# Side-chain substitutions in a nanobody against an antibiotic biosynthesis monooxygenase

The target is an antibiotic biosynthesis monooxygenase from Gammaproteobacteria.

Target sequence: MSYQLIVQFKVKDGKADQFVEIMQNAKSRIAEAPGCQGVEVLLSADNPNKVVLSEVWETTELHDQYAAKMRESGSMDQMATFLDGMPESEIFEIK

Starting nanobody, numbered sequentially along the chain: DVQLQASGGGSVQAGGSLRLSCVASQNIVRFISMGWYRQVPGSQRERVALIFYGVPFYAGSVEGRFTISRDNAKNSIYLQMNNLKPEDSAVYYCRAQKRRTYWGQGTQVTVSS

Here is the predicted structure of the unmutated complex.
Amino acid sequence: MSYQLIVQFKVKDGKADQFVEIMQNAKSRIAEAPGCQGVEVLLSADNPNKVVLSEVWETTELHDQYAAKMRESGSMDQMATFLDGMPESEIFEIK
Amino acid sequence: DVQLQASGGGSVQAGGSLRLSCVASQNIVRFISMGWYRQVPGSQRERVALIFYGVPFYAGSVEGRFTISRDNAKNSIYLQMNNLKPEDSAVYYCRAQKRRTYWGQGTQVTVSS
């Protein structure tokens, strides 16, 4: 019944450490959101500019409510300045 | 289900402008992303521009020439395409992501030299 959101970010050269720090701060806020069951920030072992955010949500509706709040906060605007391309995302059902 | 209706394609000479529109059947505030992809025959669809959590992103080949925007009240996104080049010729598709990915019908953009 749980859902996992995977978001892949391509970070500008030399910016991965700063971006990961920002994502760790965001992780704390996401983990407090209603319906969030887990958050992880992952750095690719092979690609130093590839960062993954993994979020586990009880329902997609609760994630949708968080997404609306995130847009209002402006947090993505700051993260976008570190990115070298469009993020990719997919939602999975956890069996 | 989400229905996406794309429009605004057409023919234009190089250097010209076009504006694409995509209307969603649901409130677009809840979408993770909405954006535009394009495809030439024989190739995979490529990402052109998207709004991800409210922030616009662009492919390098169109940055500075294309502007994506949205109007939440009209459940619509737009792609303003300026300084069009022949290599911009393609079928343009609107894509939205929520729990699932939804695609609109394509709209043809043709740029002649």
């Amino acid at each position: 019944m749980s859902y996992q959101l995977i978001v892949q970010f391509k970070v500008k050269d030399g910016k991965a450490d700063q971006f990961v720090e920002i994502m760790q701060n965001a992780k704390s806020r996401i983990a407090e959101a209603p319906g969030c069951q887990g958050v992880e920030v992952l750095l690719s072992a092979d690609n130093p500019n590839k960062v993954v955010l993994s979020e586990v949500w009880e329902t997609t509706e609760l994630h949708d409510q968080y997404a609306a709040k995130m847009r209002e906060s402006g947090s993505m605007d700051q993260m976008a300045t570190f990115l070298d391309g469009m993020p990719e995302s997919e939602i999975f059902e956890i069996k | 289900d989400v229905q996406l209706q794309a429009s605004g394609g057409g023919s234009v000479q190089a250097g010209g402008s076009l504006r694409l529109s995509c209307v969603a059947s649901q409130n677009i505030v809840r979408f993770i992303s909405m954006g535009w992809y394009r495809q030439v025959p024989g190739s995979q669809r490529e990402r052109v521009a998207l709004i991800f959590y409210g922030v616009p992103f662009y492919a390098g080949s169109v940055e500075g020439r294309f502007t994506i925007s949205r109007d939440n009240a009209k459940n619509s996104i737009y792609l303003q395409m300026n300084n069009l080049k022949p290599e911009d010729s393609a079928v343009y598709y609107c894509r939205a992501q929520k729990r699932r990915t939804y695609w609109g019908q394509g709209t043809q953009v043709t740029v002649s030299s």

All structures and binding outcomes here are model predictions, and experiments might show otherwise.

## V29P/Y53K

In the binder's CDR1, Val29 forms a backbone hydrogen bond to target Arg71. In CDR2, Tyr53 hydrogen-bonds to target His63 and lies against Ala67, Met70 and Met76. With V29P/Y53K, predicted binding weakens relative to the starting design, which remains the working design.

Pro29 keeps the backbone bond. Lys53 trades the ring's contacts for a salt bridge to target Glu55, while binder Phe52 and Val55 lose touch with target Met76 and Asp77, respectively. The ion pair probably cannot repay the lost packing, although proline may share the blame.

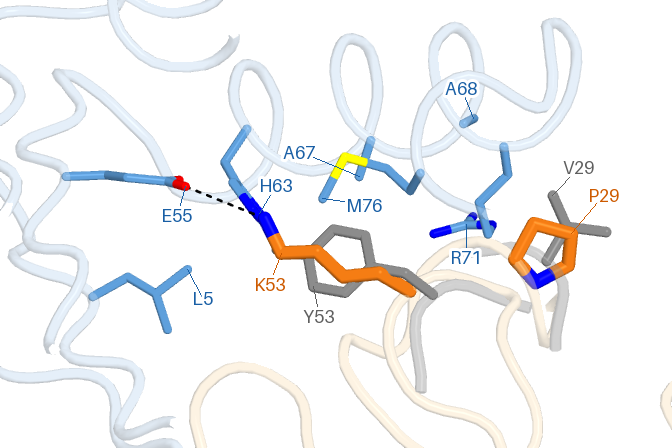
V29P/Y53K near target Glu55, His63 and Arg71, with old side chains in gray, new ones in orange and target residues in blue. Dashes in these pictures mark polar contacts in a single prediction; some don't hold up in repeat predictions, and the text doesn't count them.

## F57I

Phe57 of CDR2 rests on target Ala80, Leu83, Met86 and Pro87. The predicted outcome of F57I for engagement of the target is a large loss, and Phe57 stays.

The variant cannot be placed reliably on the target. Isoleucine is also hydrophobic, so this patch seems to need the reach or flat face of the ring as well.

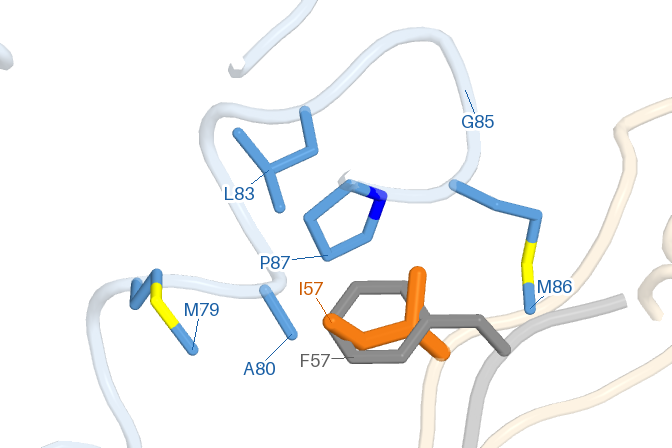
F57I beside target Ala80, Leu83, Met86 and Pro87.

## R30S/Q97L

Arg30 of CDR1 lies against target Asp64, and Gln97 of CDR3 hydrogen-bonds to target Ser89, including its backbone. The R30S/Q97L form is predicted to grip the target more tightly and becomes the working design.

Ser30 still meets Asp64, while Leu97 exchanges the hydrogen bonds for packing against Ser89 and Ile91. Binder Ile32 gains target Leu5, and binder Arg99 loses target Tyr3 and a salt bridge to Glu93. Burying nonpolar strand surface may be worth more than these polar contacts, but neither substitution can be credited alone.

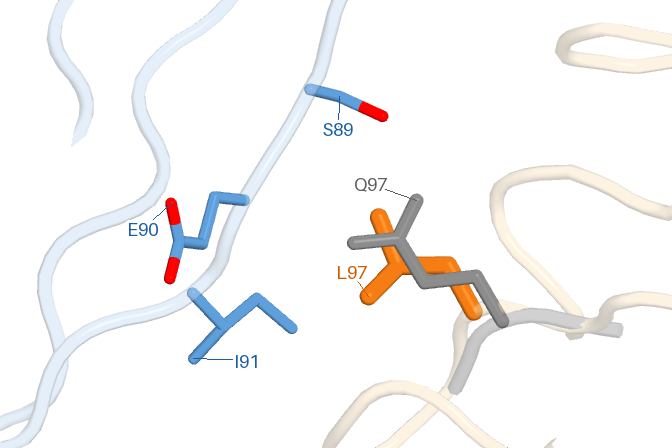
Q97L beside target Ser89, Glu90 and Ile91.

## F52V

Phe52 of CDR2 sits among target Val7, Phe9, Met76 and Pro87. Modelling places F52V far below the working design, so it is dropped.

Val52 reaches only Pro87, and the binder shifts. Its Val29 and Ser30 find new contacts around target Ala67, Ala68 and Glu72, while its Ile32 leaves Leu5, His63 and Ile91. Valine is apparently too short to anchor the binder in this hydrophobic pocket.

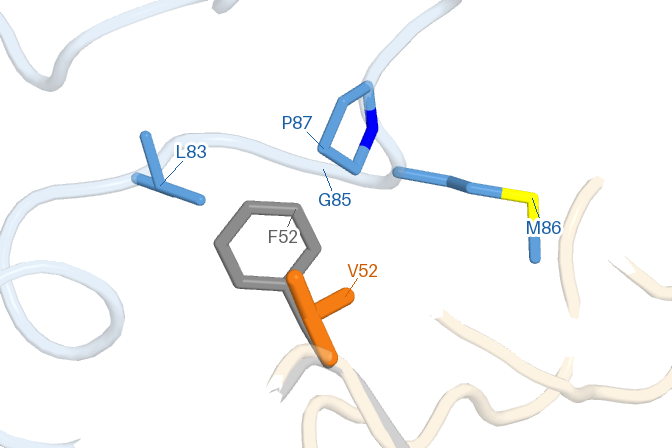
F52V near target Met86 and Pro87, with the earlier binder superposed on the variant's pose.

## G54T/F57L

In CDR2, Gly54 grazes target Arg71, and Phe57 covers the patch from Ala80 to Pro87. G54T/F57L is predicted to be unfavorable for binding and is not kept.

Thr54 contacts Arg71 and hydrogen-bonds to target Asp77, but Leu57 only brushes Ala80 and Leu83. The binder moves, forming a salt bridge from its Arg47 to target Asp84 and again pulling Ile32 from its partners. Loss of the ring is a plausible cause, though replacing glycine could also strain the loop.

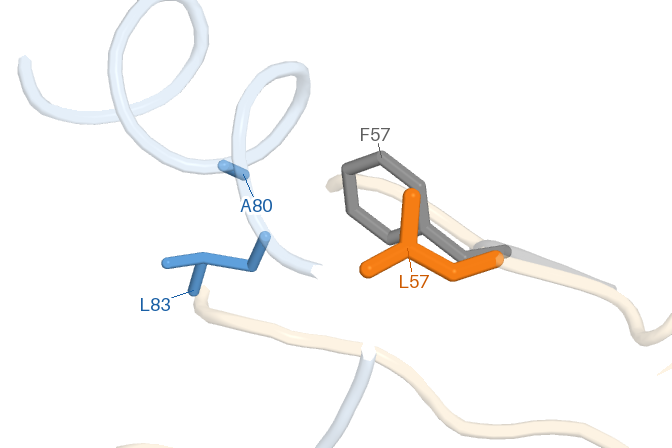
F57L near target Ala80 and Leu83, with the earlier binder superposed on the variant's pose.

## G54F/L97M

Binder Gly54 has only its marginal contact with target Arg71, whereas binder Leu97 sits on Ser89 and Ile91. With G54F/L97M, computed binding is much weaker, and the working design stands.

No dependable binding arrangement emerges. A phenyl ring may not fit where glycine was, or flexible methionine may hold the strand less well than leucine.

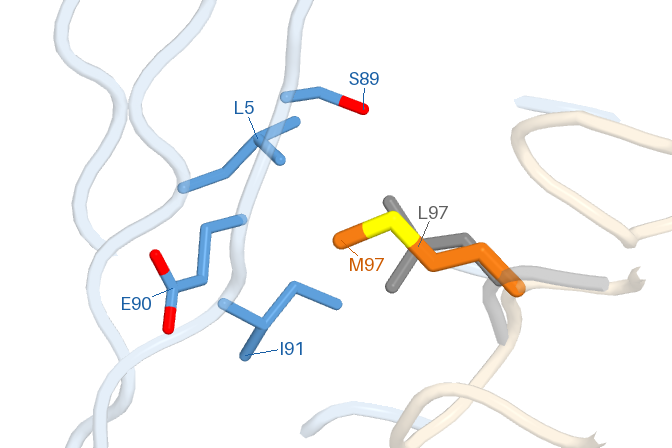
L97M near target Leu5, Ser89 and Ile91.

## F52W/Y53H

Binder Phe52 occupies the pocket of target Val7, Phe9, Met76 and Pro87, and neighboring Tyr53 touches His63, Ala67, Met70 and Met76. The predicted effect of F52W/Y53H on engagement is an improvement, and both substitutions are carried forward.

Trp52 keeps the pocket contacts, adds Met79 and hydrogen-bonds to Ser89. His53 hydrogen-bonds to Arg71 and packs against it and Met76. Binder Arg70 no longer sits near the like charge of target Arg71, though binder Ser30 and Ile32 lose Asp64 and Leu5, respectively. The larger indole, with its hydrogen-bond donor, plausibly fills the pocket better, but the gain belongs to the pair.

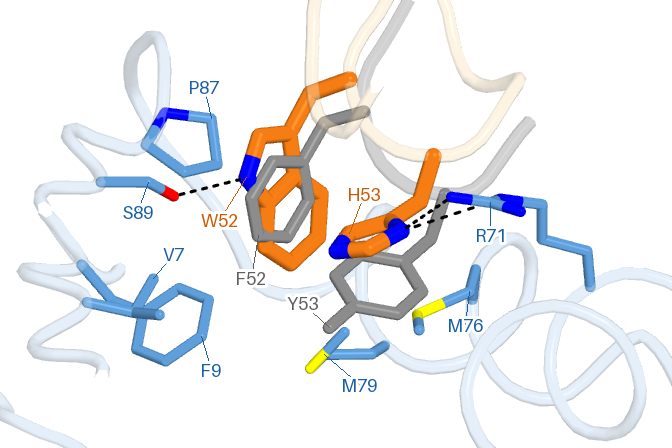
F52W/Y53H among target Val7, Phe9, Arg71, Met76, Met79, Pro87 and Ser89.

## I32V/F57Y

Ile32 of CDR1 bridges target His63 and Ile91, while binder Phe57 lies on Ala80, Leu83, Met86 and Pro87. The I32V/F57Y form is expected to hold the target far less tightly and is set aside.

Although both substitutions are conservative, the model finds no convincing complex. Valine removes a methyl group from one contact, and tyrosine brings a hydroxyl to a largely nonpolar patch. Either could be responsible.

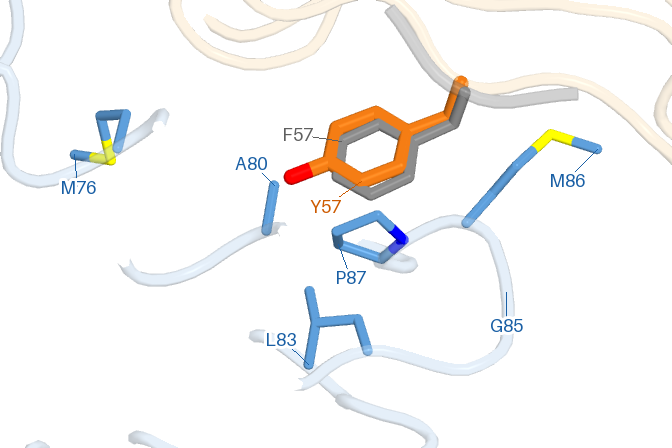
F57Y beside target Ala80, Leu83, Met86 and Pro87.

## I32K/L97P

Binder Ile32 touches target His63 and Ile91, and binder Leu97 now touches Ser89. Prediction puts I32K/L97P far below the working design, which is retained.

The binder's position becomes uncertain. Lysine would bring a charge against nonpolar Ile91, and proline removes a backbone NH and may distort CDR3, but their effects cannot be separated.

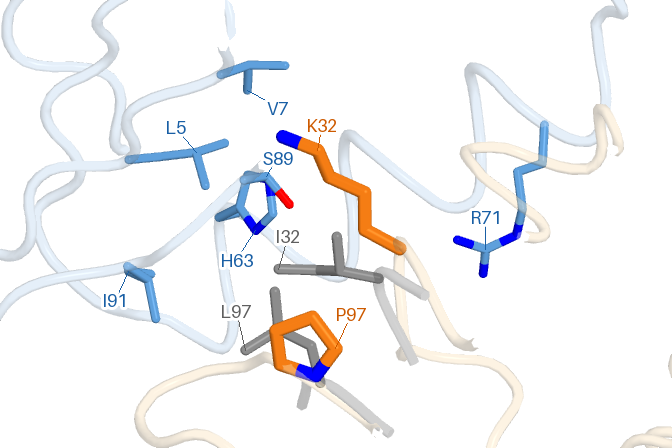
I32K/L97P near target His63, Ser89 and Ile91.

## I32W

This variant alters only binder Ile32, between target His63 and Ile91. I32W is predicted to be strongly unfavorable for binding, so isoleucine stays.

Trp32 keeps both partners and adds Leu5 and Ser89, and binder Arg99 gains a salt bridge to target Asp64. However, binder Phe31 and Arg47 lose their hydrogen bonds to target Arg71 and Pro87, respectively, and Trp52 gains Met86 but loses Val7. The bulky ring probably wins local contacts by unseating its neighbors.

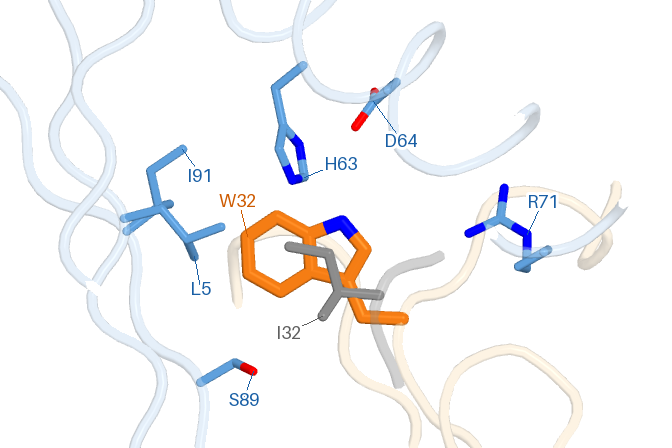
I32W among target Leu5, His63, Ser89 and Ile91.

## F31I/K98R

The backbone of CDR1 Phe31 hydrogen-bonds to target Arg71, and CDR3 Lys98 just reaches target Ile91. With F31I/K98R, modelled binding weakens sharply, and neither substitution is adopted.

Arg98 forms a salt bridge to target Asp64, but Ile31 loses the hydrogen bond and only skims Arg71. The Phe31 side chain may help shape the loop that presents this backbone bond, although the variant does not isolate its role.

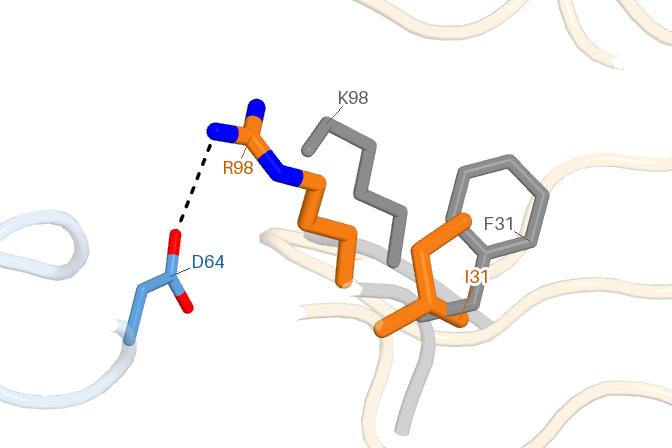
K98R, from the F31I/K98R variant, beside target Asp64.

## F57L/L97Y

Binder Phe57 covers target Ala80, Leu83, Met86 and Pro87, and binder Leu97 meets Ser89. The computed result of F57L/L97Y is a large loss of engagement, leaving the working design unchanged.

The complex has no well-defined arrangement. This agrees with the earlier losses on replacing Phe57, though tyrosine may also crowd the target strand.

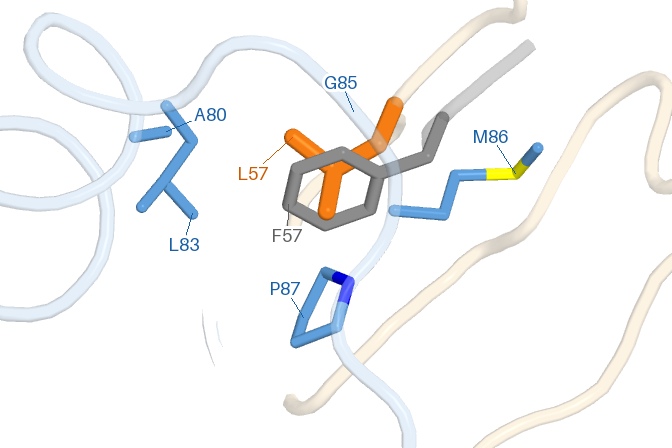
F57L beside target Ala80, Leu83, Met86 and Pro87.

## R99N

Arg99 of CDR3 by now makes only glancing contact with target Ile91. The R99N form is predicted to bind more tightly and becomes the working design.

Asn99 settles against target Thr60. A short, neutral side chain may suit this helix better than a long, charged one with no salt-bridge partner, though so small a change in contacts explains the gain only in part.

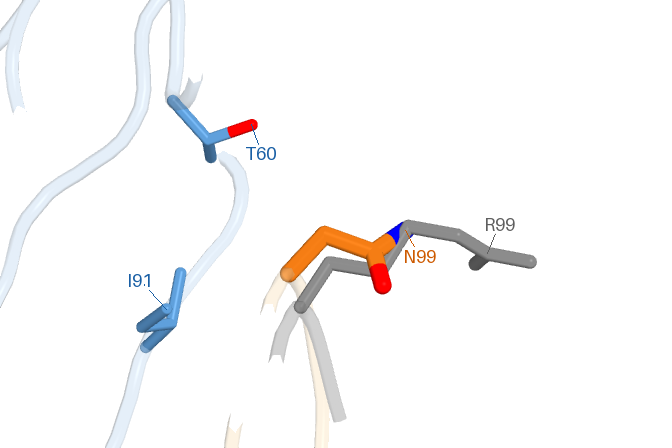
R99N near target Thr60 and Ile91.

## F57S

Binder Phe57 now contacts target Gly85 as well as Ala80, Leu83, Met86 and Pro87. The model ranks F57S far below the working design, and it is discarded.

No reliable placement is found. Small, polar serine presumably leaves the patch uncovered, reinforcing the result with isoleucine.

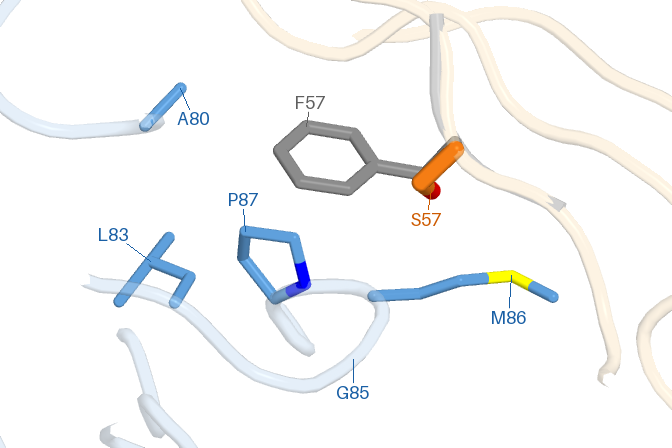
F57S near target Ala80, Leu83, Gly85, Met86 and Pro87, with the variant superposed on the earlier design's pose.

## W52E/L97F

Binder Trp52 fills the pocket around target Val7, Phe9 and Met79 and hydrogen-bonds to Ser89, while binder Leu97 lies on Ser89 and Ile91. W52E/L97F is expected to be highly unfavorable for binding and is not carried forward.

The model cannot seat this variant with confidence. Burying a carboxylate in a hydrophobic pocket is the likelier cause, given the loss with valine there, but Phe97 may contribute.

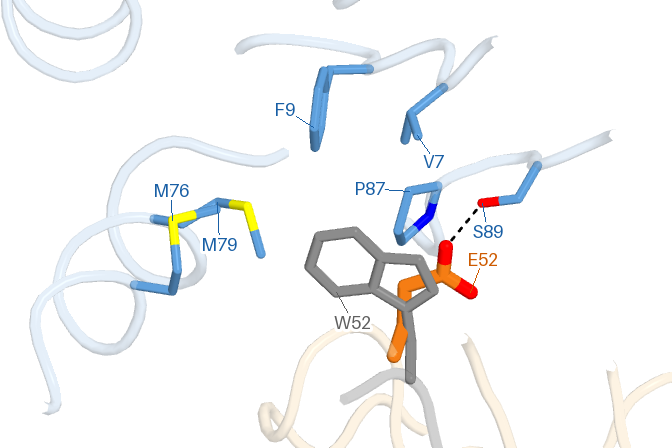
W52E among target Val7, Phe9, Met76, Met79, Pro87 and Ser89.

## S30Q/L50Y

Ser30 of CDR1 again touches target Asp64, and Leu50 of CDR2 rests on target Met86. With S30Q/L50Y, predicted binding falls steeply, so both original residues stay.

Gln30 only brushes Asp64 and Arg71, Tyr50 still meets Met86, and binder Leu97 loses target Ile91. These modest changes do not account for so large a loss.

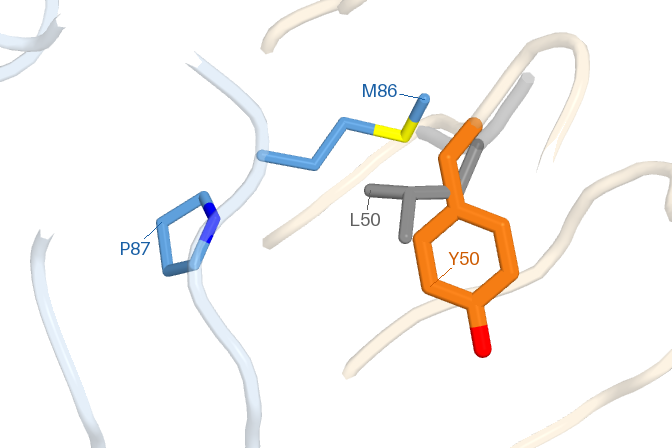
L50Y beside target Met86 and Pro87.

## The resulting design

The best design carries R30S/F52W/Y53H/Q97L/R99N. It is predicted to bind far better than the starting nanobody, and its interface is modelled with confidence.

Final sequence: DVQLQASGGGSVQAGGSLRLSCVASQNIVSFISMGWYRQVPGSQRERVALIWHGVPFYAGSVEGRFTISRDNAKNSIYLQMNNLKPEDSAVYYCRALKNRTYWGQGTQVTVSS

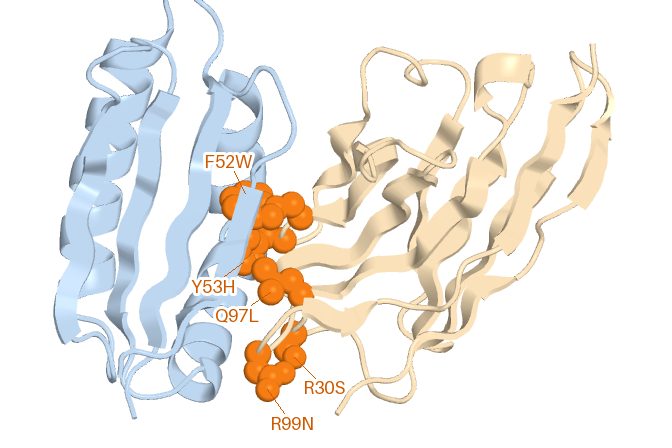
The final complex, with the target in pale blue, the binder in pale orange and the side chains that differ from the start as orange spheres.

## What the target wants from a binder

The predictions favor two aromatic anchors in CDR2. Position 52 wants a large ring, with tryptophan in the best design, for the pocket of target Val7, Phe9, Met76, Met79 and Pro87. Position 57 wants phenylalanine over Ala80, Leu83 and the Gly85 to Pro87 loop, and every variant replacing it fares worse.

Around these anchors, the predictions favor medium-sized aliphatic residues: binder Ile32 against target His63 and Ile91, Leu97 against Ser89 and Ile91, and Leu50 against Met86. The preferences at 50 and 97 rest only on paired substitutions. Compact polar residues suit the helical side, with binder Ser30 at target Asp64, His53 at Arg71 and Asn99 at Thr60. The hydrogen bonds from the binder's Phe31 backbone to Arg71, and from its framework Arg47 to the backbone of Met86 and Pro87, appear worth preserving.

The predictions argue against shrinking either anchor, placing charge on nonpolar surfaces, or forcing a bulky ring into position 32. They also give little reason to pursue new salt bridges at the expense of existing packing or hydrogen bonds, since no variant that gains one improves on the working design.